# Reading a minibinder's interface with a pentapeptide repeat protein

The target, a pentapeptide repeat-containing protein from Pseudonocardiaceae: MQGANLTGADLRGADLSGARMACIDLHGQILSAPYTRCTDLRNANLTDVNLTNADLRGADLRGVRYEGAIVTGAVTDPTTQGKWW

The starting design, a 94-residue minibinder: SSFGAEKVLRDDLSFVDEIIKDIGDPEIARDLRRRIDRIVSRVRSTISSIISSSSGSSTAINAAAATVLAKGMSEALDVIEEAVKKAAEKKSSS

The predicted pose of the binder on its target:
Amino acid sequence: MQGANLTGADLRGADLSGARMACIDLHGQILSAPYTRCTDLRNANLTDVNLTNADLRGADLRGVRYEGAIVTGAVTDPTTQGKWW
Amino acid sequence: SSFGAEKVLRDDLSFVDEIIKDIGDPEIARDLRRRIDRIVSRVRSTISSIISSSSGSSTAINAAAATVLAKGMSEALDVIEEAVKKAAEKKSSS
């Protein structure tokens, strides 16, 4: 789900283990311009979501509900916003 | 409450059109479009089936649909990256 707009989404109980939720960042010699879009989860309900080993680099998690969410092994970087763990 | 799956896929389809335009190679572009259309069709059909056949709560239905969408988009991104790489290799060999 790299680069997806999931603002306000109800994802309660979803299995997102191992999900690629970082920025989509396509750049190569053939592209007229780099293409970057980061996953936007602002205000989403992540109650009981499984994010085990998910790639959350660059994701925006501000305002999420996270009770019971599993973040074991989730990957973040300094551009990830709203990390609660 | 359906998670807006079609809106997300439509936004990604616009993204694919930009990449196809940059690729230029008609064979690679055509193959990319075909593979993306197949993935989108499968995701839409699976989500529709979950919604129509489910007797669970709306929360359980949304969780299943989100899982299908996540896995489908991951597959689509792999296909896109492969096509861009293939096109780049073809241009450098000419």

The site takes in the target's N-terminal loops, the loop from I30 to A33, and strand residues I24, L26 and Y35 to R37. Every structure and binding outcome here is computed, and nothing was measured. Each mutant of the binder is compared with the parent, meaning the best design so far. The first parent is the starting design, which the prediction cannot place reliably on the target.

## Helix 3, the loops and the end of helix 1

Q: Binder L77 sits in helix 3, with no dependable contacts to describe. What does L77->D do?

A: Predicted binding is stronger, and this mutant becomes the parent. D77 lies against target M1 and Q2 and hydrogen-bonds to their backbone. A carboxylate can accept hydrogen bonds where leucine cannot, which probably helps fix the binder in place.

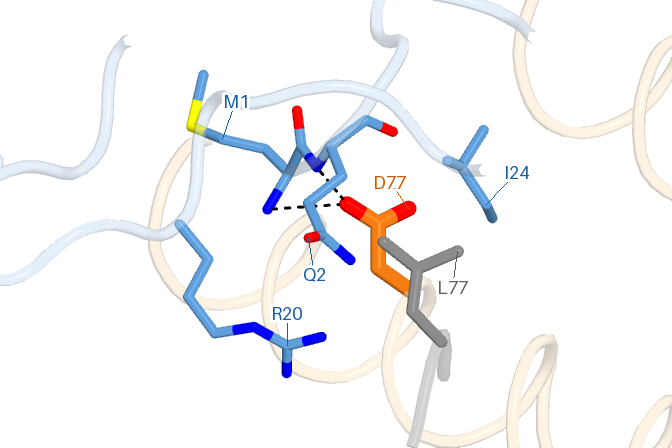
L77->D beside target M1, Q2, R20 and I24, with the old side chain gray, the new one orange and target residues blue. Here and below, any dashes link polar atoms that lie close in one sampled model; some don't hold up in repeat predictions, and the text doesn't count them.

Q: I23, in a binder loop, only brushes target I30. How does I23->R fare?

A: It comes out behind in the prediction. R23 rests against target I30 and L31 and hydrogen-bonds to their backbone, but binder F3 loses target D10. The local gain may come at the cost of fit elsewhere.

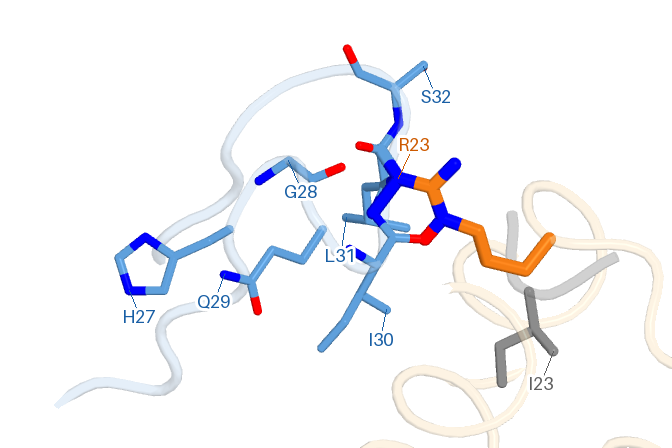
I23->R near target I30, L31 and S32.

Q: A63 in helix 3 sits against target G13. What follows from A63->L?

A: Predicted binding is much weaker, and the complex no longer has a reliable arrangement. Glycine lets a helix approach closely, so there is probably too little room for leucine.

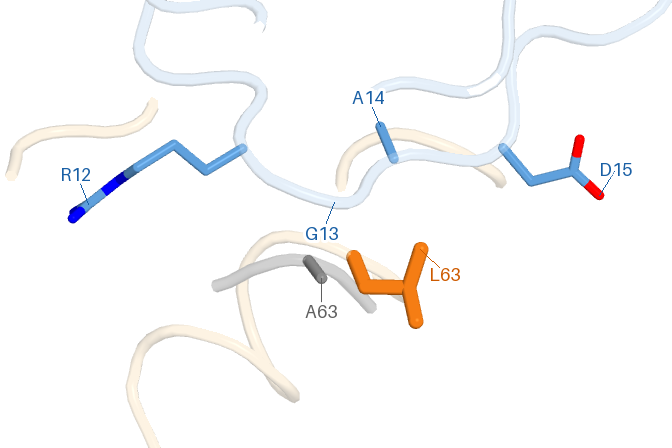
A63->L with target R12, G13, A14 and D15.

Q: F3, in the binder's N-terminal loop, touches target D10. What about F3->A?

A: The mutation is predicted to diminish binding. A3 makes no lasting contact, and binder D11 loses a hydrogen bond to target N5. The ring's reach seems to help hold this end of the binder down.

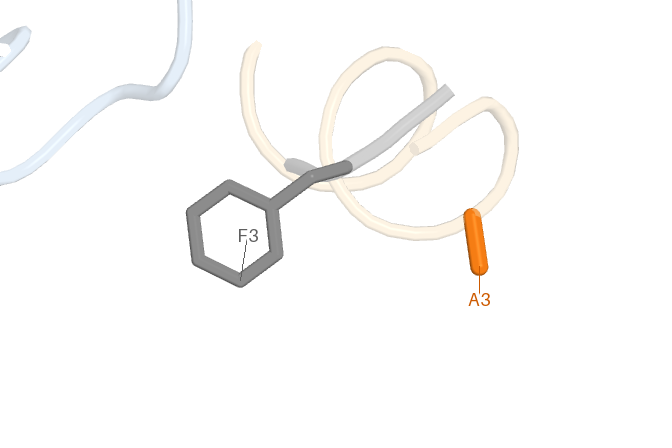
F3->A, with the old binder laid onto the new pose and no target residue near enough to draw.

Q: D22 in helix 1 lies against target L31. What happens with D22->E?

A: The prediction hardly moves, so the parent stays. E22 touches target I30 as well as L31. The charge is the same, and the extra length appears to be tolerated without being useful.

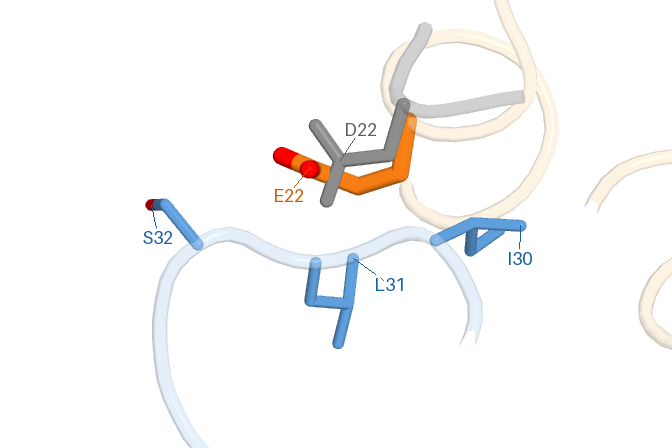
D22->E next to target I30, L31 and S32.

Q: Binder D77 hydrogen-bonds to the backbone of target M1 and Q2. How does D77->T compare?

A: Predicted binding is weaker. T77 touches target Q2 and I24 but makes neither backbone bond, and binder D11 loses its bond to target N5. With leucine and threonine both behind aspartate, the carboxylate looks like the useful feature.

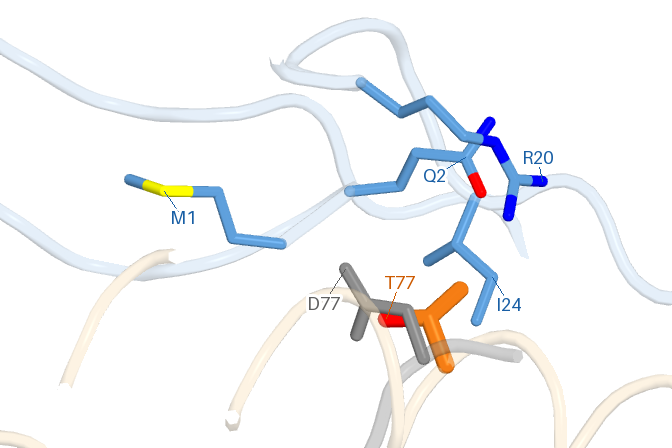
D77->T among target M1, Q2, R20 and I24.

## Helix 1 and the target's strands

Q: D12 in helix 1 forms a salt bridge with target R37. What is the effect of D12->W?

A: The mutant comes out ahead in the prediction and is the new parent. The salt bridge is gone, and W12 has no consistent target contact. Elsewhere, binder I19 gains target Y35, and binder D22 gains target I30 while binder A87 loses it. Helix 1 may be settling differently, but tryptophan's own contacts do not explain the gain.

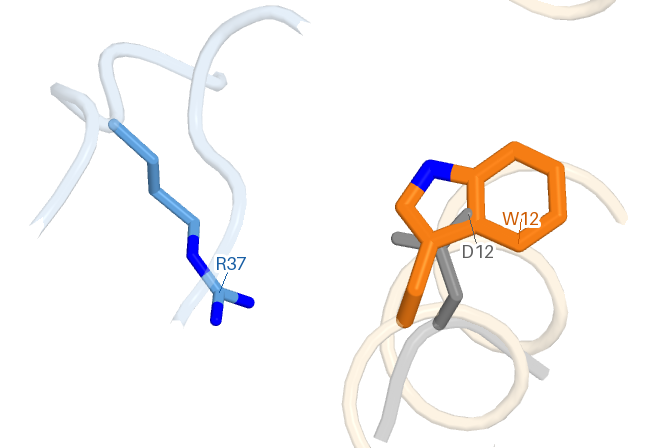
D12->W near target R37.

Q: F15 in helix 1 covers target I24, Y35 and R37, while A88 in helix 3 touches target Q29. What does F15->L/A88->K do?

A: Predicted binding is about level, and neither mutation is kept. L15 touches target G3 and R37, and K88 finds no regular partner. Binder I19 trades target Y35 for I24, binder D22 moves from target I30 to L26 and the H27 backbone, and binder V84 loses target L26. These gains and losses may cancel.

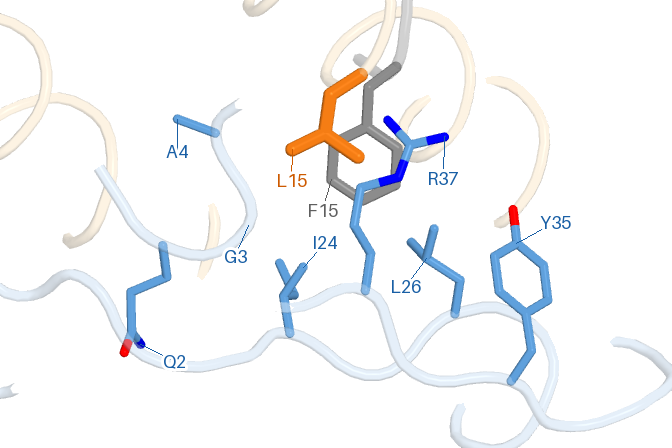
F15->L with target G3, I24, Y35 and R37.

Q: Binder I19 rests on target L26 and Y35, and binder A63 on target G13. How does I19->V/A63->T fare?

A: Together they are predicted to diminish binding. V19 only grazes target L26, while T63 keeps target G13 and adds a hydrogen bond to the R12 backbone. Lost hydrophobic contact at 19, crowding at 63, or both could be responsible.

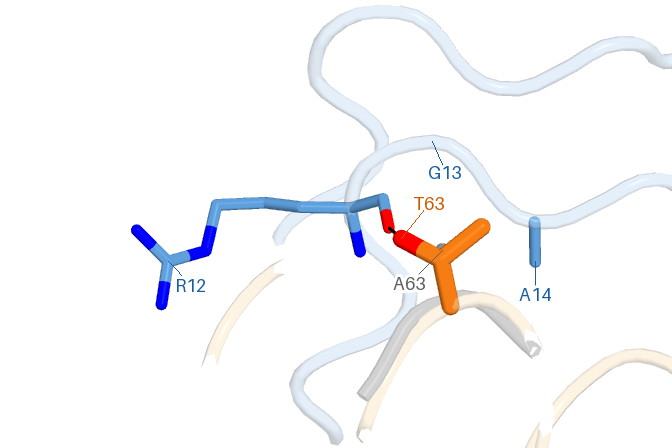
A63->T beside target R12, G13 and A14.

## Helix 3 near target R20

Q: Binder S74 lightly touches target M1 and R20, and binder D78 forms a salt bridge with that arginine. What comes of S74->D/D78->F?

A: Predicted binding is essentially unchanged, and the parent stands. D74 hydrogen-bonds to the backbone of target M1 and R20 and touches A19 and R20. F78 lies against the arginine, and binder I19 loses target Y35. The new bonds may simply offset the losses.

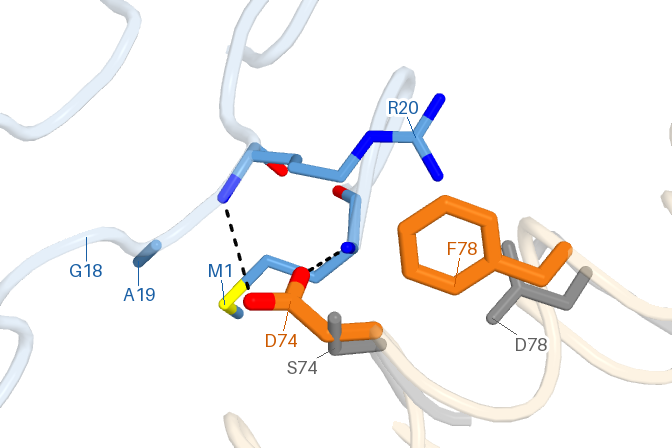
S74->D/D78->F with target M1, A19 and R20.

Q: Binder E75 has no regular target partner, while binder E81 forms a salt bridge with target R20. What does E75->K/E81->P do?

A: The pair is predicted to boost binding greatly, and both mutations pass into the parent. K75 still has no partner, and P81 merely brushes target L26. The new hydrogen bonds lie elsewhere: binder W12 to the target's Q2 backbone, binder D22 to target Y35, and binder T59 to target R12. Binder D22, V84 and A88 lose target I30, L26 and Q29, respectively.

Proline can bend a helix, and the pair makes the binder less negative. Either effect might reseat it, so neither mutation can take the credit alone.

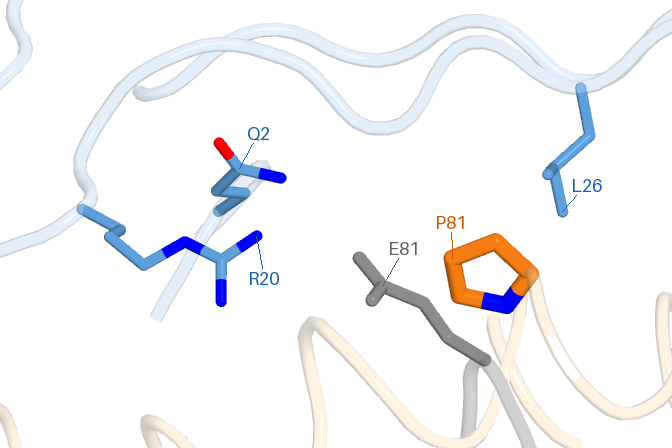
E81->P near target Q2, R20 and L26.

## The binder's N-terminal loop and helix flanks

Q: Binder F3 now nestles against target L6 and L11. How does F3->L compare?

A: It falls far behind in the prediction. L3 holds neither leucine. A few contacts appear elsewhere, but binder W12 and D22 lose their bonds to the target backbone, and binder I19 loses target Y35. As alanine also fell short, this position seems to need a large ring rather than just any hydrophobic group.

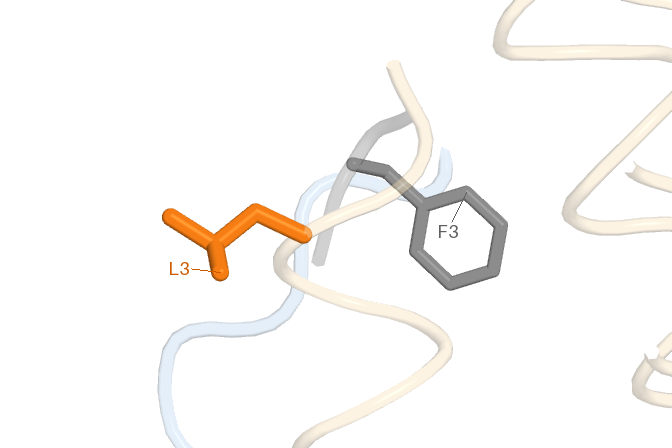
F3->L, with the old binder laid onto the new pose and no target residue within drawing range.

Q: E18 in helix 1 skims target Y35, and N62 in helix 3 skims target D10. What about E18->H/N62->E?

A: Predicted binding is much weaker. H18 makes no lasting contact, and E62 puts a negative charge close to target D10. Binder F3 loses target L11, and binder W12 loses its backbone bond. Repulsion is a plausible cause, though H18 may contribute.

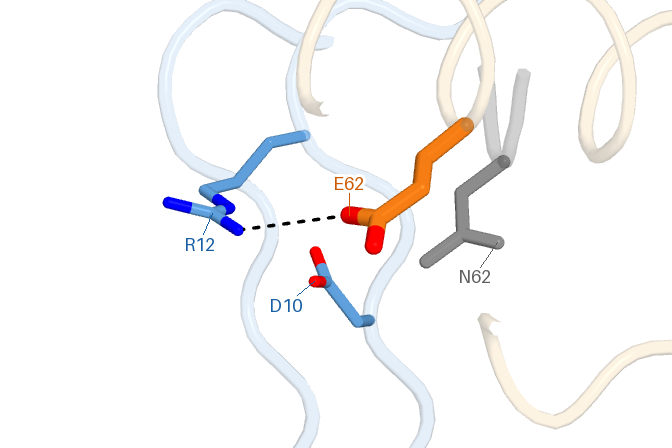
N62->E with target D10 and R12.

Q: Binder A88 now sits against target I30. What follows from A88->Y?

A: This mutant comes out behind in the prediction. Y88 touches target Q29 instead, while binder F3, W12 and D22 lose their contacts with target L11, Q2 and Y35, respectively. The ring may fit poorly beside target I30. Size need not be the whole reason, since lysine was tolerated here alongside F15->L in an earlier parent.

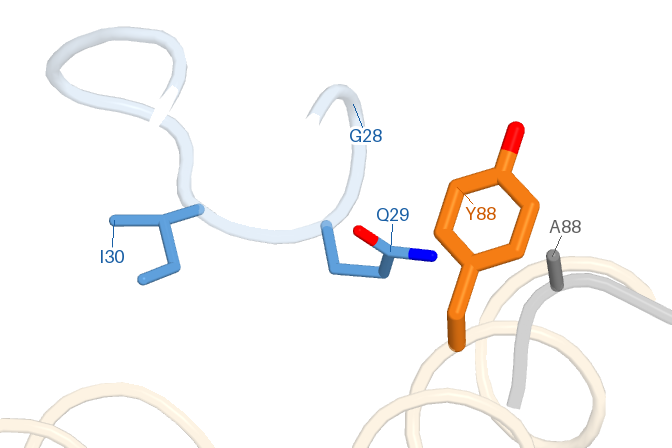
A88->Y beside target G28, Q29 and I30.

## Early helix 1 and the target's N-terminal loops

Q: Binder W12 hydrogen-bonds to the target's Q2 backbone, and binder T59 bonds to and rests against target R12. What does W12->F/T59->S do?

A: Predicted binding weakens. Neither new residue keeps a regular contact, and binder L69 and K71 lose target M1 and D15, respectively. Phenylalanine lacks tryptophan's ring NH, and serine lacks threonine's methyl group, so either loss could matter.

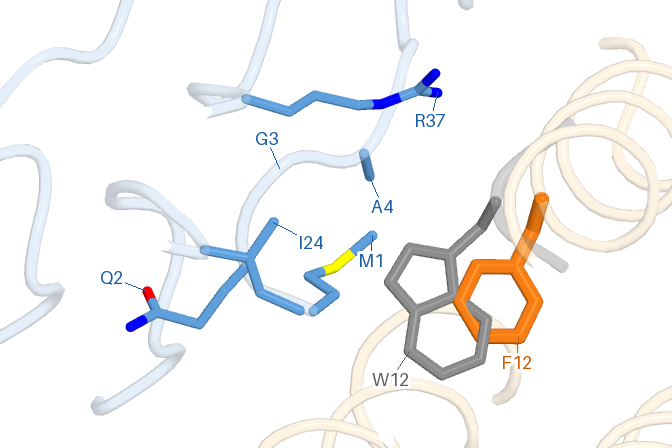
W12->F with target Q2, G3, I24 and R37.

Q: V8 in helix 1 lies against target L6. How does V8->A fare?

A: It is predicted to diminish binding sharply. A8 only grazes target N5 and L6. Binder D77 gains a salt bridge with target R20, but binder F3 loses target L11, and binder W12 and D22 lose backbone bonds. Alanine is probably too small to support this hydrophobic patch.

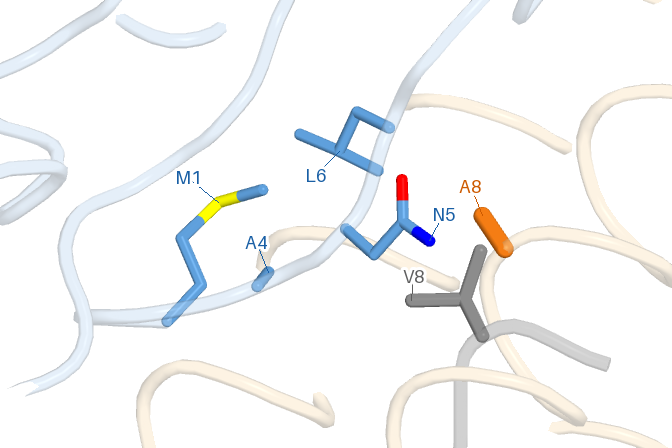
V8->A near target A4, N5 and L6.

Q: Binder V8 touches target L6, and binder D11 forms a salt bridge with target R37. What happens with V8->L/D11->N?

A: The mutant lands far behind in the prediction. L8 still touches target L6, but neutral N11 loses the salt bridge and only brushes target N5. Binder F3 loses target L11, and binder W12 and D22 lose hydrogen bonds. The missing charge is a likely cause, although leucine's different shape cannot be excluded.

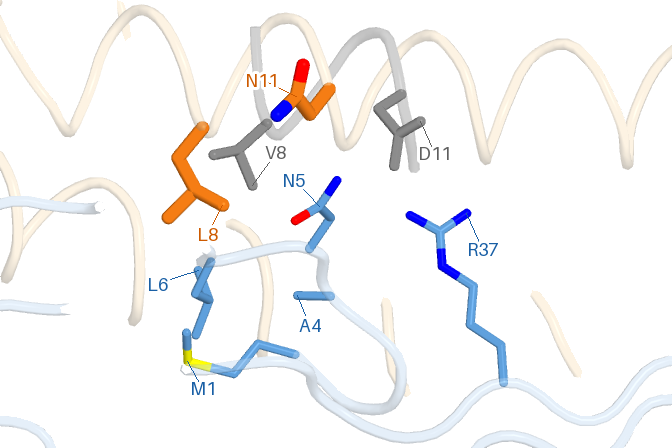
V8->L/D11->N with target N5, L6 and R37.

## The whole interface

The best design carries L77->D/D12->W/E75->K/E81->P. It comes out far ahead of the start in the prediction, and its interface is modelled with confidence.

Its sequence: SSFGAEKVLRDWLSFVDEIIKDIGDPEIARDLRRRIDRIVSRVRSTISSIISSSSGSSTAINAAAATVLAKGMSKADDVIPEAVKKAAEKKSSS

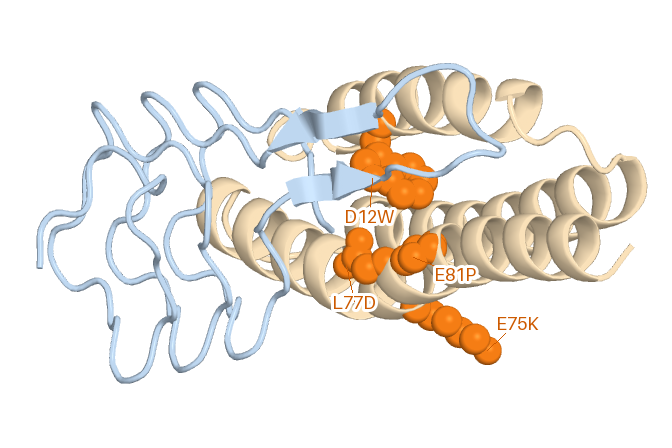
The final complex, with the target pale blue, the binder pale orange and side chains that differ from the start as orange spheres.

At the target's N-terminus, the predictions favor aspartate at binder position 77, bonding to the M1 and Q2 backbone, with binder L69 and M73 against target M1. They favor tryptophan at 12, which in this design also bonds to the target's Q2 backbone. The patch at target L6 and L11 appears to want phenylalanine at binder position 3 and valine at 8.

Over the target's strands, the favored design has hydrophobic F15 and I19, flanked by D11 pairing with target R37 and D22 bonding to target S32 and Y35. Along helix 3, binder T59 meets target R12, binder T67 and K71 hold target D15, and binder D78 pairs with target R20. Binder V84, A87, A88 and K91 surround target I30. Many of these were never changed alone, so their individual worth is uncertain, as is that of K75 and P81, which are favored as a pair.

The predictions disfavor bulk at binder position 63, smaller side chains at 3 or 8, arginine at 23 and tyrosine at 88. Paired mutations also suggest avoiding an acid at 62 or loss of the charge at 11. A salt bridge is not automatically worth keeping, however: predicted binding improved in the mutants that gave up those at 12 and 81.